Antibody variants against an ArnR1-like winged helix-turn-helix protein

The target was an ArnR1-like winged helix-turn-helix domain-containing protein from unclassified Thermoplasmata.

Target sequence: MIFGNKRSESEILLQILFTAEKDVKKTQLLHKSNISYTHFIKYFNFLLEKKLIEIKNENQLGTVYHITDKGKNILKDINKLLNQIN

Starting antibody Fv, numbered sequentially along each chain: VH: QVQLVESGGGVVRPGRSLRLSCAASGFTFSDYHMNWVRQAPGKGLEWVAYISSDGSKKYYRDSVKGRFTISRDDSKNTLYLQMNSLRTEDTAVYYCAREGLEDSPDTRYLGKTVVWGLGTTVTVSS VL: DIVMTQSPLSLSVTPGEPASISCRSSQSLQSEFVPDVVDWYLQKPGHSPQLLIYLTSKRASGVPDRFSGSGSGTEYTLKISRVEAEDVGVYYCMQDENYIWTFGQGTKLEIK

Folding the sequences together gives this model.
Amino acid sequence: MIFGNKRSESEILLQILFTAEKDVKKTQLLHKSNISYTHFIKYFNFLLEKKLIEIKNENQLGTVYHITDKGKNILKDINKLLNQIN
Amino acid sequence: QVQLVESGGGVVRPGRSLRLSCAASGFTFSDYHMNWVRQAPGKGLEWVAYISSDGSKKYYRDSVKGRFTISRDDSKNTLYLQMNSLRTEDTAVYYCAREGLEDSPDTRYLGKTVVWGLGTTVTVSS
Amino acid sequence: DIVMTQSPLSLSVTPGEPASISCRSSQSLQSEFVPDVVDWYLQKPGHSPQLLIYLTSKRASGVPDRFSGSGSGTEYTLKISRVEAEDVGVYYCMQDENYIWTFGQGTKLEIK
């Protein structure tokens, strides 16, 4: 319902986490996620709140984000589940 | 200052065409998805069309599909709406709108912003 | 094809009194992990719309704390704890179906 095309919330979270395995700015995460701004905000804030991504550094050019060890473990578990279903 | 200014509205007869422009300033236009929203006289807001930042995705409300084309020229920082085969029910003020991200002032979470243009009036009458 | 239905369509409120506006979606907007994607906008007379609330309950930058939003599933509410003269205008709820925006029909708030 939220996504129109019924793409699962887990698939969206997985895509954002994969993108965050490298140091990224929030606009790069948005563009790679292929969802609207408001939908991106809700998933991004969820990932920060759950400490699955974190701020790597801040400077005048912007904030850089990166996946946490907790996030990497969740990404691994989600990938394993999705592969078993497919 | 982030600013959007629409132009190109006017009075036309049904079946004719108009091209609306939305001039953007104060931000990196090519980074943003853009929308058109209209408001008929005395009526509510109605979403019309969307274009992604790279121009690869375009979506339209059903009542304008095949008649309206959204486009962008990033070298001119300008959003366009080509309106063909105009009907009286297309009479409205047309706004361009930009969603954006901002840091929350009380946390490091993202907040939402929306910047709206001033509007341009399209009147379709016989 | 989601429809957002507001009630009431108009309010006349004495300054300092509370106001409440409801918005109902034709389909559930409930998310499993995250807040429902529902915005509230105010269009003051003669002005472009401005964002008040996003993600059901989050205030946009610069929005006074007398504005609050709540709800889930199909029912959403905007509350103004104490209406001020500057709050006059038309209020719209809106949902974002991943690039497609659907507005409610609007609620006109007047001071009396």

All structures and changes in binding came from computation, not measurement.

Heavy-chain R to Y at position 108 appeared inconsequential for predicted binding. The arginine, in CDR-H3, rested against target I55, and the tyrosine reached target L48 as well. Elsewhere, heavy-chain D31 lost a backbone hydrogen bond to target H31. The wider hydrophobic contact brought no net gain, so the starting design remained the incumbent, the best so far and the parent of the next mutant.

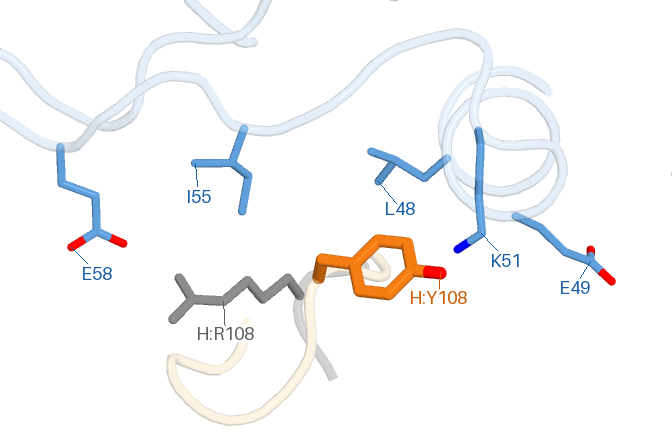
Heavy-chain R to Y at position 108 near target L48 and I55, with the old side chain gray, the new one orange and target residues blue. In every panel, a dashed line is a polar contact in that particular model; the description keeps to bonds found in a majority of the models.

The mutant bearing light-chain N to H at position 98 was predicted to stick about as well as the incumbent. In CDR-L3, asparagine grazed target I35, S36 and H39, and histidine grazed only H39. The bond from heavy-chain D31 to target H31 again disappeared. Neither side chain seemed to contribute much, and the edit was dropped.

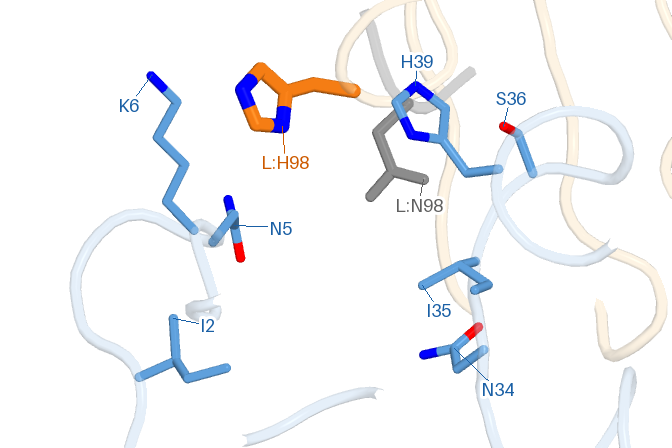
Light-chain N to H at position 98, with target I35, S36 and H39.

Heavy-chain D to E at position 103 boosted predicted binding. This CDR-H3 residue kept its salt bridge with target K26 and added a hydrogen bond to target Y65, although heavy-chain D31 lost its bond to target H31 here too. Glutamate's extra methylene probably placed the carboxylate more comfortably among its polar partners. This mutant became the incumbent.

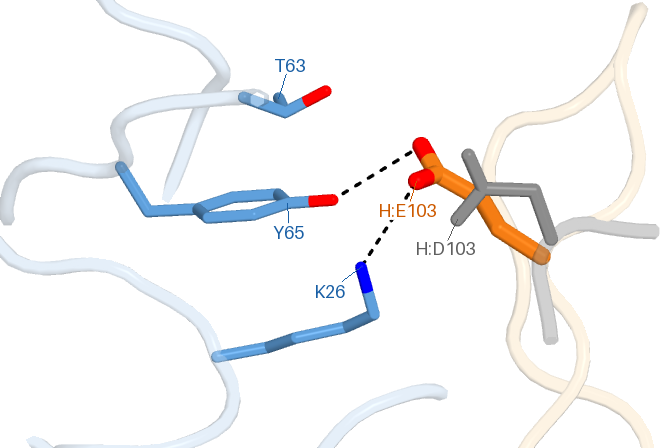
Heavy-chain D to E at position 103, with target K26, T63 and Y65.

Heavy-chain L to E at position 110, with light-chain P to E at position 35 and L to D at position 55, appeared highly detrimental to modelled binding. Heavy-chain L110 had nestled among target K26, F40, I41 and F44. Light-chain L55 had lain against target T38 and K42, while light-chain P35 skimmed that lysine. The mutant could not be placed reliably and was discarded. Burying a charge in the hydrophobic patch was a plausible cause, but no edit was tested alone.

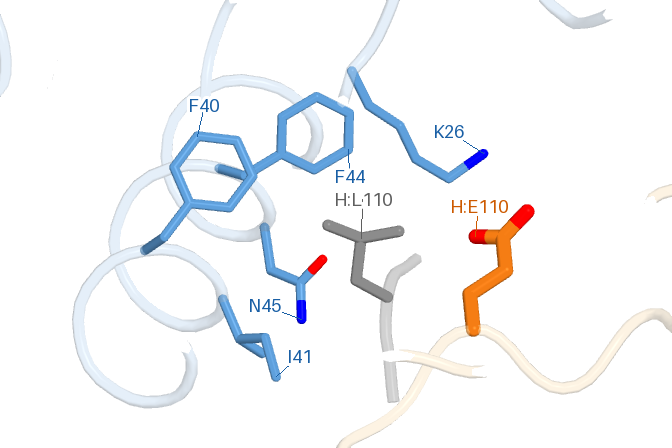
Heavy-chain L to E at position 110, overlaid on the earlier pose, with target F40, I41 and F44.

With heavy-chain E to T at position 103, the binder was expected to hold on less well than the incumbent. Threonine only brushed target K26, T63 and Y65, giving up both the salt bridge and the hydrogen bond. It presumably lacked the necessary reach and charge, so glutamate stayed.

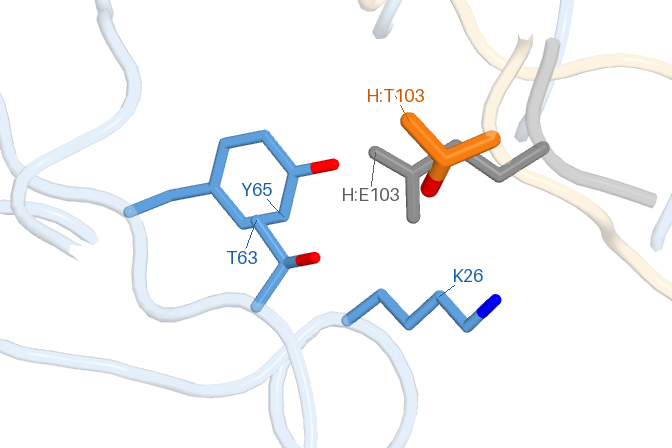
Heavy-chain E to T at position 103, with target K26, T63 and Y65.

Light-chain V to Y at position 37 reduced computed binding. The CDR-L1 valine had fitted against the target helix at T38, H39 and K42. No dependable pose emerged for tyrosine, so crowding by its ring was only a possible explanation. Valine was retained.

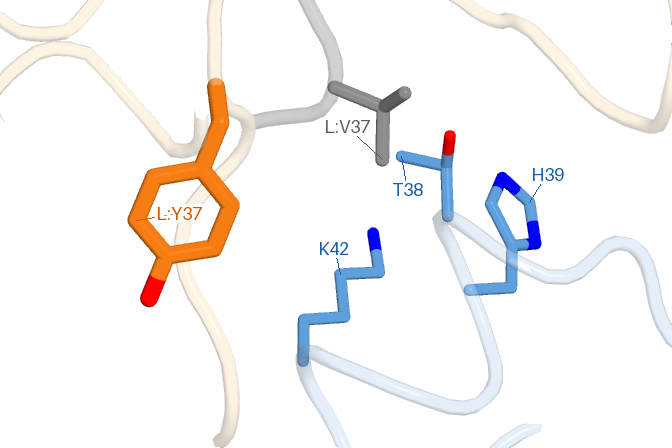
Light-chain V to Y at position 37, with target T38, H39 and K42.

Heavy-chain E to D at position 103, with light-chain E to V at position 32 and Y to H at position 99, appeared harmful to predicted binding. The aspartate kept the salt bridge to target K26 but lost target Y65, and the valine gave up a backbone hydrogen bond to target E9. The histidine still lay on target I35 and S36, without tyrosine's hydrogen bonds to the backbone of target N34 and I35. Any of these polar losses could have mattered, and the incumbent stood.

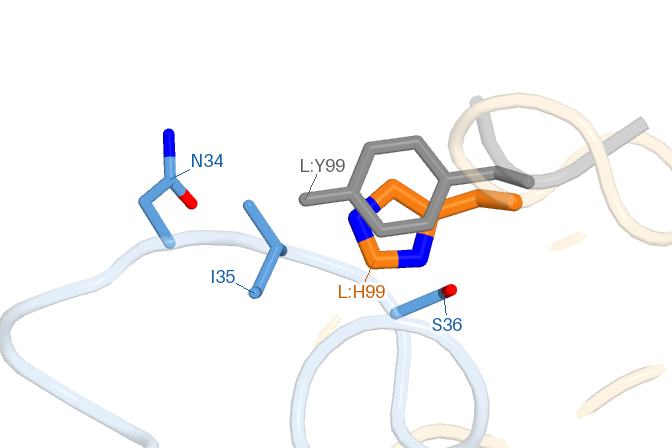
Light-chain Y to H at position 99, with target N34, I35 and S36.

The mutant carrying light-chain D to Y at position 96 was predicted to stick worse than the incumbent. Aspartate had made a hydrogen bond to target S36 and a backbone one to target H39, whereas tyrosine leaned on target T38. The binder shifted: heavy-chain H33 met target S36, while heavy-chain R108 and Y109 left target I55 and L48, respectively. Replacing a small polar residue with a ring apparently disturbed even the other chain, and the edit was dropped.

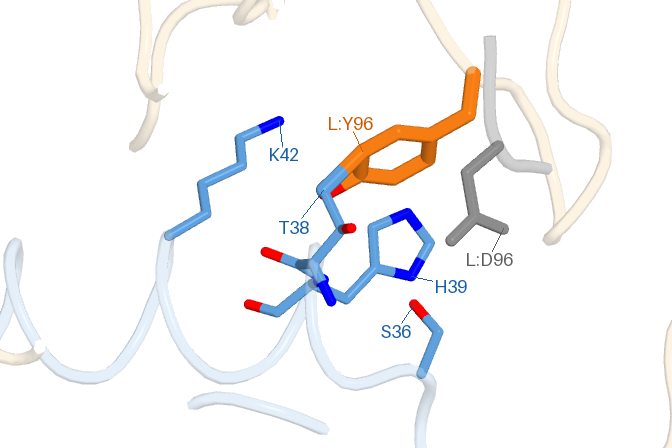
Light-chain D to Y at position 96, with target S36, T38 and H39.

Heavy-chain E to R at position 99 sharply reduced predicted binding. The CDR-H3 glutamate had lain against target Y37 and hydrogen-bonded to target T38. Arginine, longer and oppositely charged, probably could not replace it as a hydrogen-bond acceptor, though there was no trustworthy pose to check. Glutamate stayed.

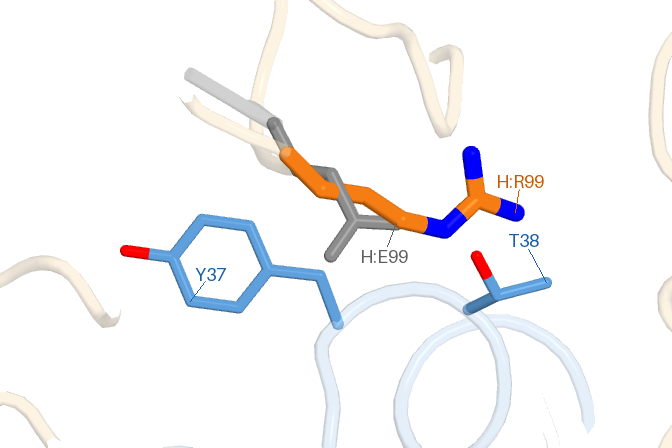
Heavy-chain E to R at position 99, overlaid on the earlier pose, with target Y37 and T38.

Heavy-chain Y to H at position 109 appeared detrimental to computed binding. Tyrosine had spanned N45, L48 and E49 on the target helix, and histidine missed L48. The smaller, more polar ring seemed a poorer cover for that leucine and was not kept.

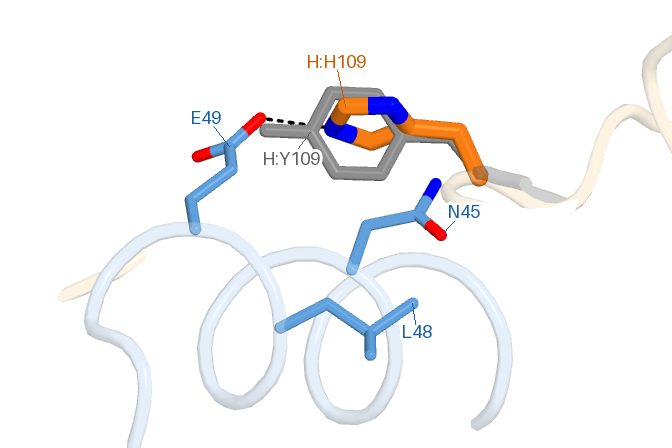
Heavy-chain Y to H at position 109, with target N45, L48 and E49.

The binder bearing heavy-chain R to I at position 108, with light-chain S to N at position 31 and F to V at position 33, was modelled as sticking worse than the incumbent. The arginine by then touched target I55, formed a salt bridge with target E58 and hydrogen-bonded to target T63, whereas isoleucine made no lasting contact. Light-chain residue 31 remained marginal, and light-chain residue 33 kept target F46 but traded E9 for K42 and N45. Losing the arginine's polar bonds or the aromatic ring might have been responsible. None of the edits was kept.

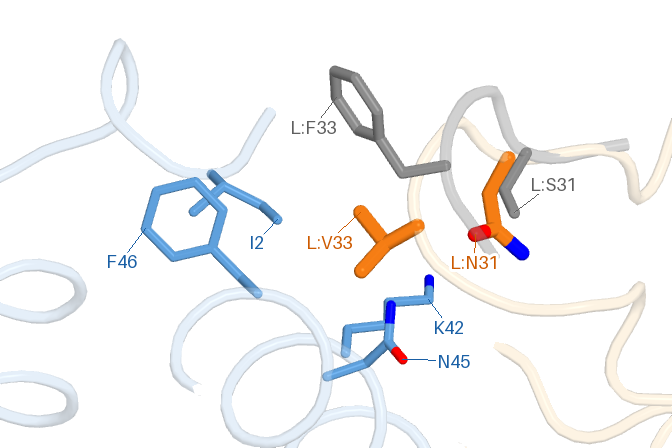
Light-chain F to V at position 33 and S to N at position 31 near target K42, N45 and F46, with the old binder overlaid on the new pose.

Heavy-chain Y to T at position 32 and G to K at position 100, with light-chain F to Y at position 33, lowered predicted binding. Heavy-chain Y32 had rested on target Y37, and the glycine had grazed target Y37 and I41, but neither replacement held a contact. Light-chain Y33 spread over target K42, N45, F46 and E49. The binder moved, gaining contacts with target K26, T27 and N34, while heavy-chain E99, L101 and R108 came away from target Y37, F40 and I55, respectively. The gains apparently did not repay the lost packing, and the incumbent stood.

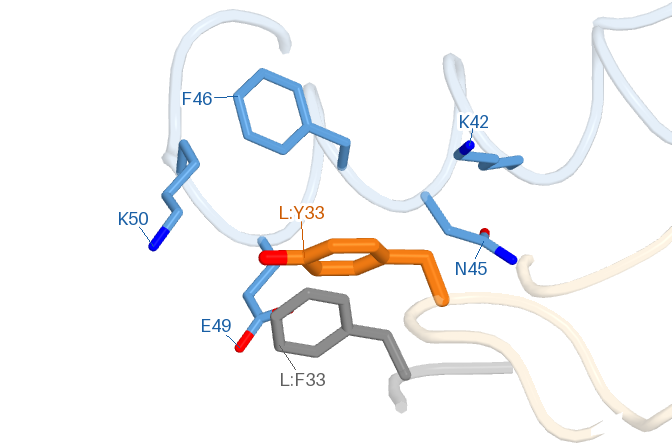
Light-chain F to Y at position 33 near target K42, N45, F46 and E49, with the old binder overlaid on the new pose.

Heavy-chain L to M at position 101 and G to L at position 111, with light-chain N to T at position 98, appeared highly beneficial to predicted binding. Methionine kept the contacts with target Y37, F40 and I41 and added target L30. Heavy-chain L111, like the glycine, only skimmed target I41, and light-chain T98 had no stable contact. Flexible methionine may have fitted the hydrophobic patch better, and replacing glycine may have stiffened CDR-H3, but the credit could not be divided. All three edits entered the new incumbent.

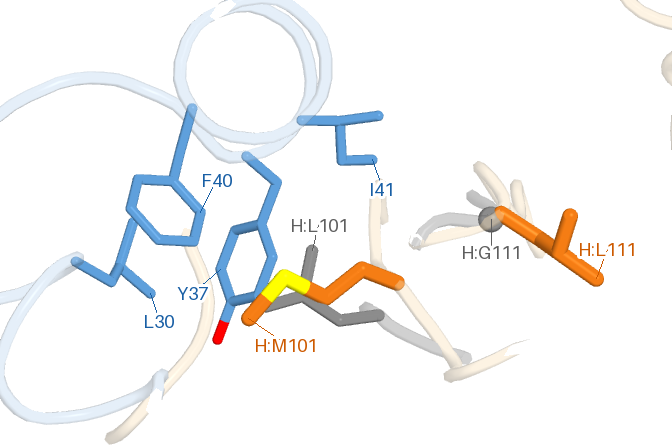
Heavy-chain L to M at position 101 and G to L at position 111, with target L30, Y37, F40 and I41.

The mutant with light-chain L to F at position 55 was expected to stick far worse than the incumbent. This CDR-L2 residue still met target T38 and K42 and now reached target I41 too, so lost contacts could not explain the result. The rigid ring perhaps fitted with strain. Leucine stayed.

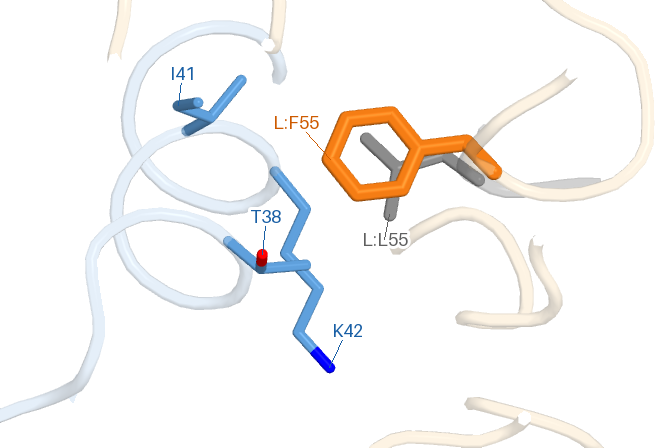
Light-chain L to F at position 55, with target T38, I41 and K42.

Heavy-chain Y to F at position 59 did not appreciably alter predicted binding. Neither ring at this CDR-H2 site touched the target consistently, which suggested that the hydroxyl had little to do. The incumbent was retained.

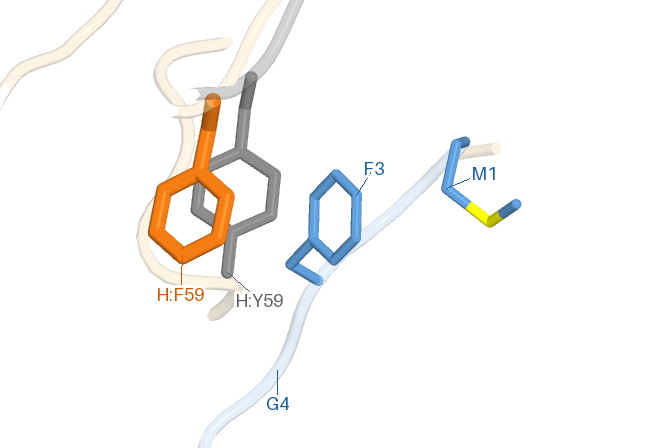
Heavy-chain Y to F at position 59, with target M1, F3 and G4.

Heavy-chain D to I at position 31 appeared severely detrimental to modelled binding. The backbone hydrogen bond to target Y37 survived, leaving the loss unexplained by contacts. Aspartate may have supported the shape or solvation of CDR-H1, and it was kept.

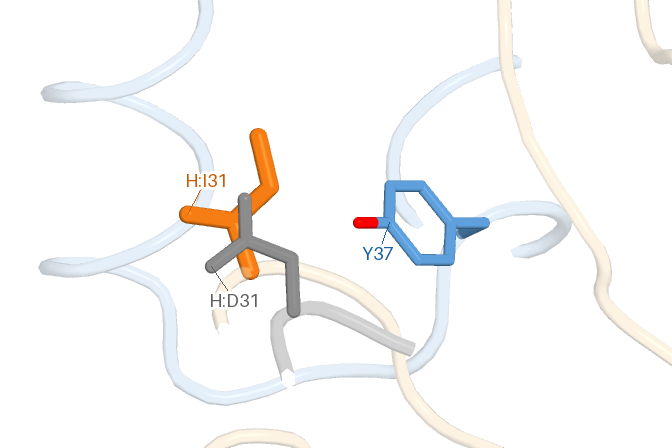
Heavy-chain D to I at position 31, with target Y37.

The binder bearing heavy-chain H to D at position 33 was predicted to stick better than the incumbent. Histidine had pressed against target Y37, while aspartate merely brushed target S36. The contacts did not account for the gain, though a smaller, acidic residue might have eased crowding or improved the local electrostatics. This mutant became the incumbent.

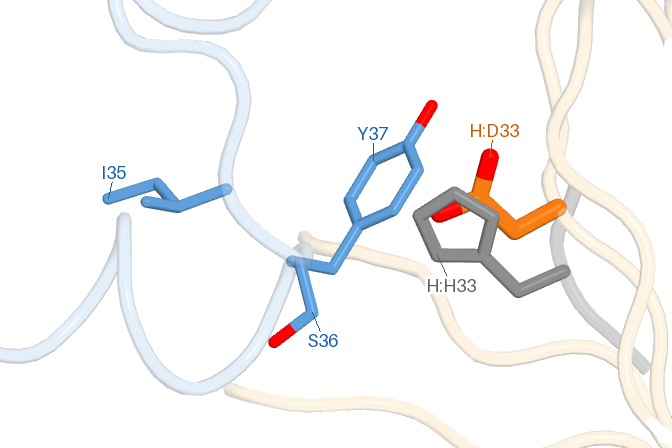
Heavy-chain H to D at position 33, with target I35, S36 and Y37.

Heavy-chain M to L at position 101 and E to D at position 103, with light-chain Y to H at position 99, greatly reduced computed binding. Leucine lost the contact that methionine now made with target K26. Glutamate had been hydrogen-bonding to target T63 and Y65, whereas aspartate bonded to Y65 and formed a salt bridge with K26. Histidine kept target S36 but lost the packing and hydrogen bond at target H39. Elsewhere, heavy-chain D33 and E99 gained contacts with target Y37, and light-chain E97 lost a salt bridge to target K42. Shorter reach at several sites was a plausible cause, and the edits were dropped.

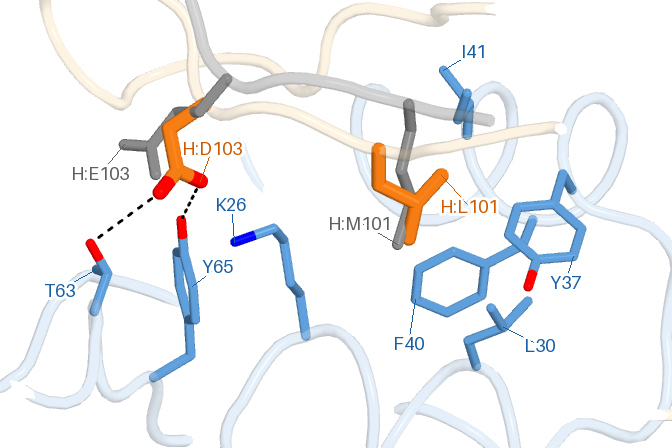
Heavy-chain M to L at position 101 and E to D at position 103, with target K26, Y37, F40, T63 and Y65.

The best design overall carried heavy-chain D33, M101, E103 and L111 with light-chain T98, and was predicted to bind far better than the start, with a confidently modelled interface.

Final sequence: VH: QVQLVESGGGVVRPGRSLRLSCAASGFTFSDYDMNWVRQAPGKGLEWVAYISSDGSKKYYRDSVKGRFTISRDDSKNTLYLQMNSLRTEDTAVYYCAREGMEESPDTRYLLKTVVWGLGTTVTVSS VL: DIVMTQSPLSLSVTPGEPASISCRSSQSLQSEFVPDVVDWYLQKPGHSPQLLIYLTSKRASGVPDRFSGSGSGTEYTLKISRVEAEDVGVYYCMQDETYIWTFGQGTKLEIK

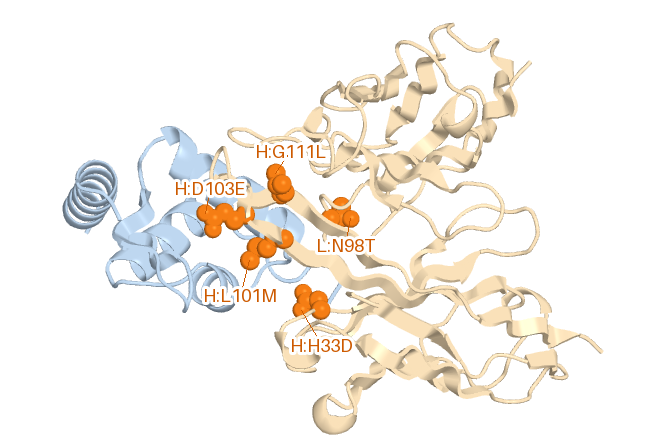
The final complex, with the target pale blue, the binder pale orange and side chains that differ from the start as orange spheres.

The predictions favored a CDR-H3 that covered the target's hydrophobic patch at Y37, F40, I41 and F44 with nonpolar heavy-chain M101 and L110, and reached target L48 with the large ring of heavy-chain Y109. The methionine's gain was seen only alongside heavy-chain L111 and light-chain T98. Around this core they preferred acidic heavy-chain residues: E99 for target T38, the long E103 near target K26, T63 and Y65, and aspartates at positions 31 and 33. On the light chain they favored compact aliphatic V37 and L55 near target K42, small polar D96 near target H39 and, on evidence from combined edits only, tyrosine at position 99.

They disfavored aromatic bulk at light-chain positions 37, 55 and 96. On the heavy chain they disfavored charge reversal at 99, a short neutral residue at 103, a hydrophobic one at 31 and probably a charge at 110. Extra contacts alone were no assurance of better predicted binding.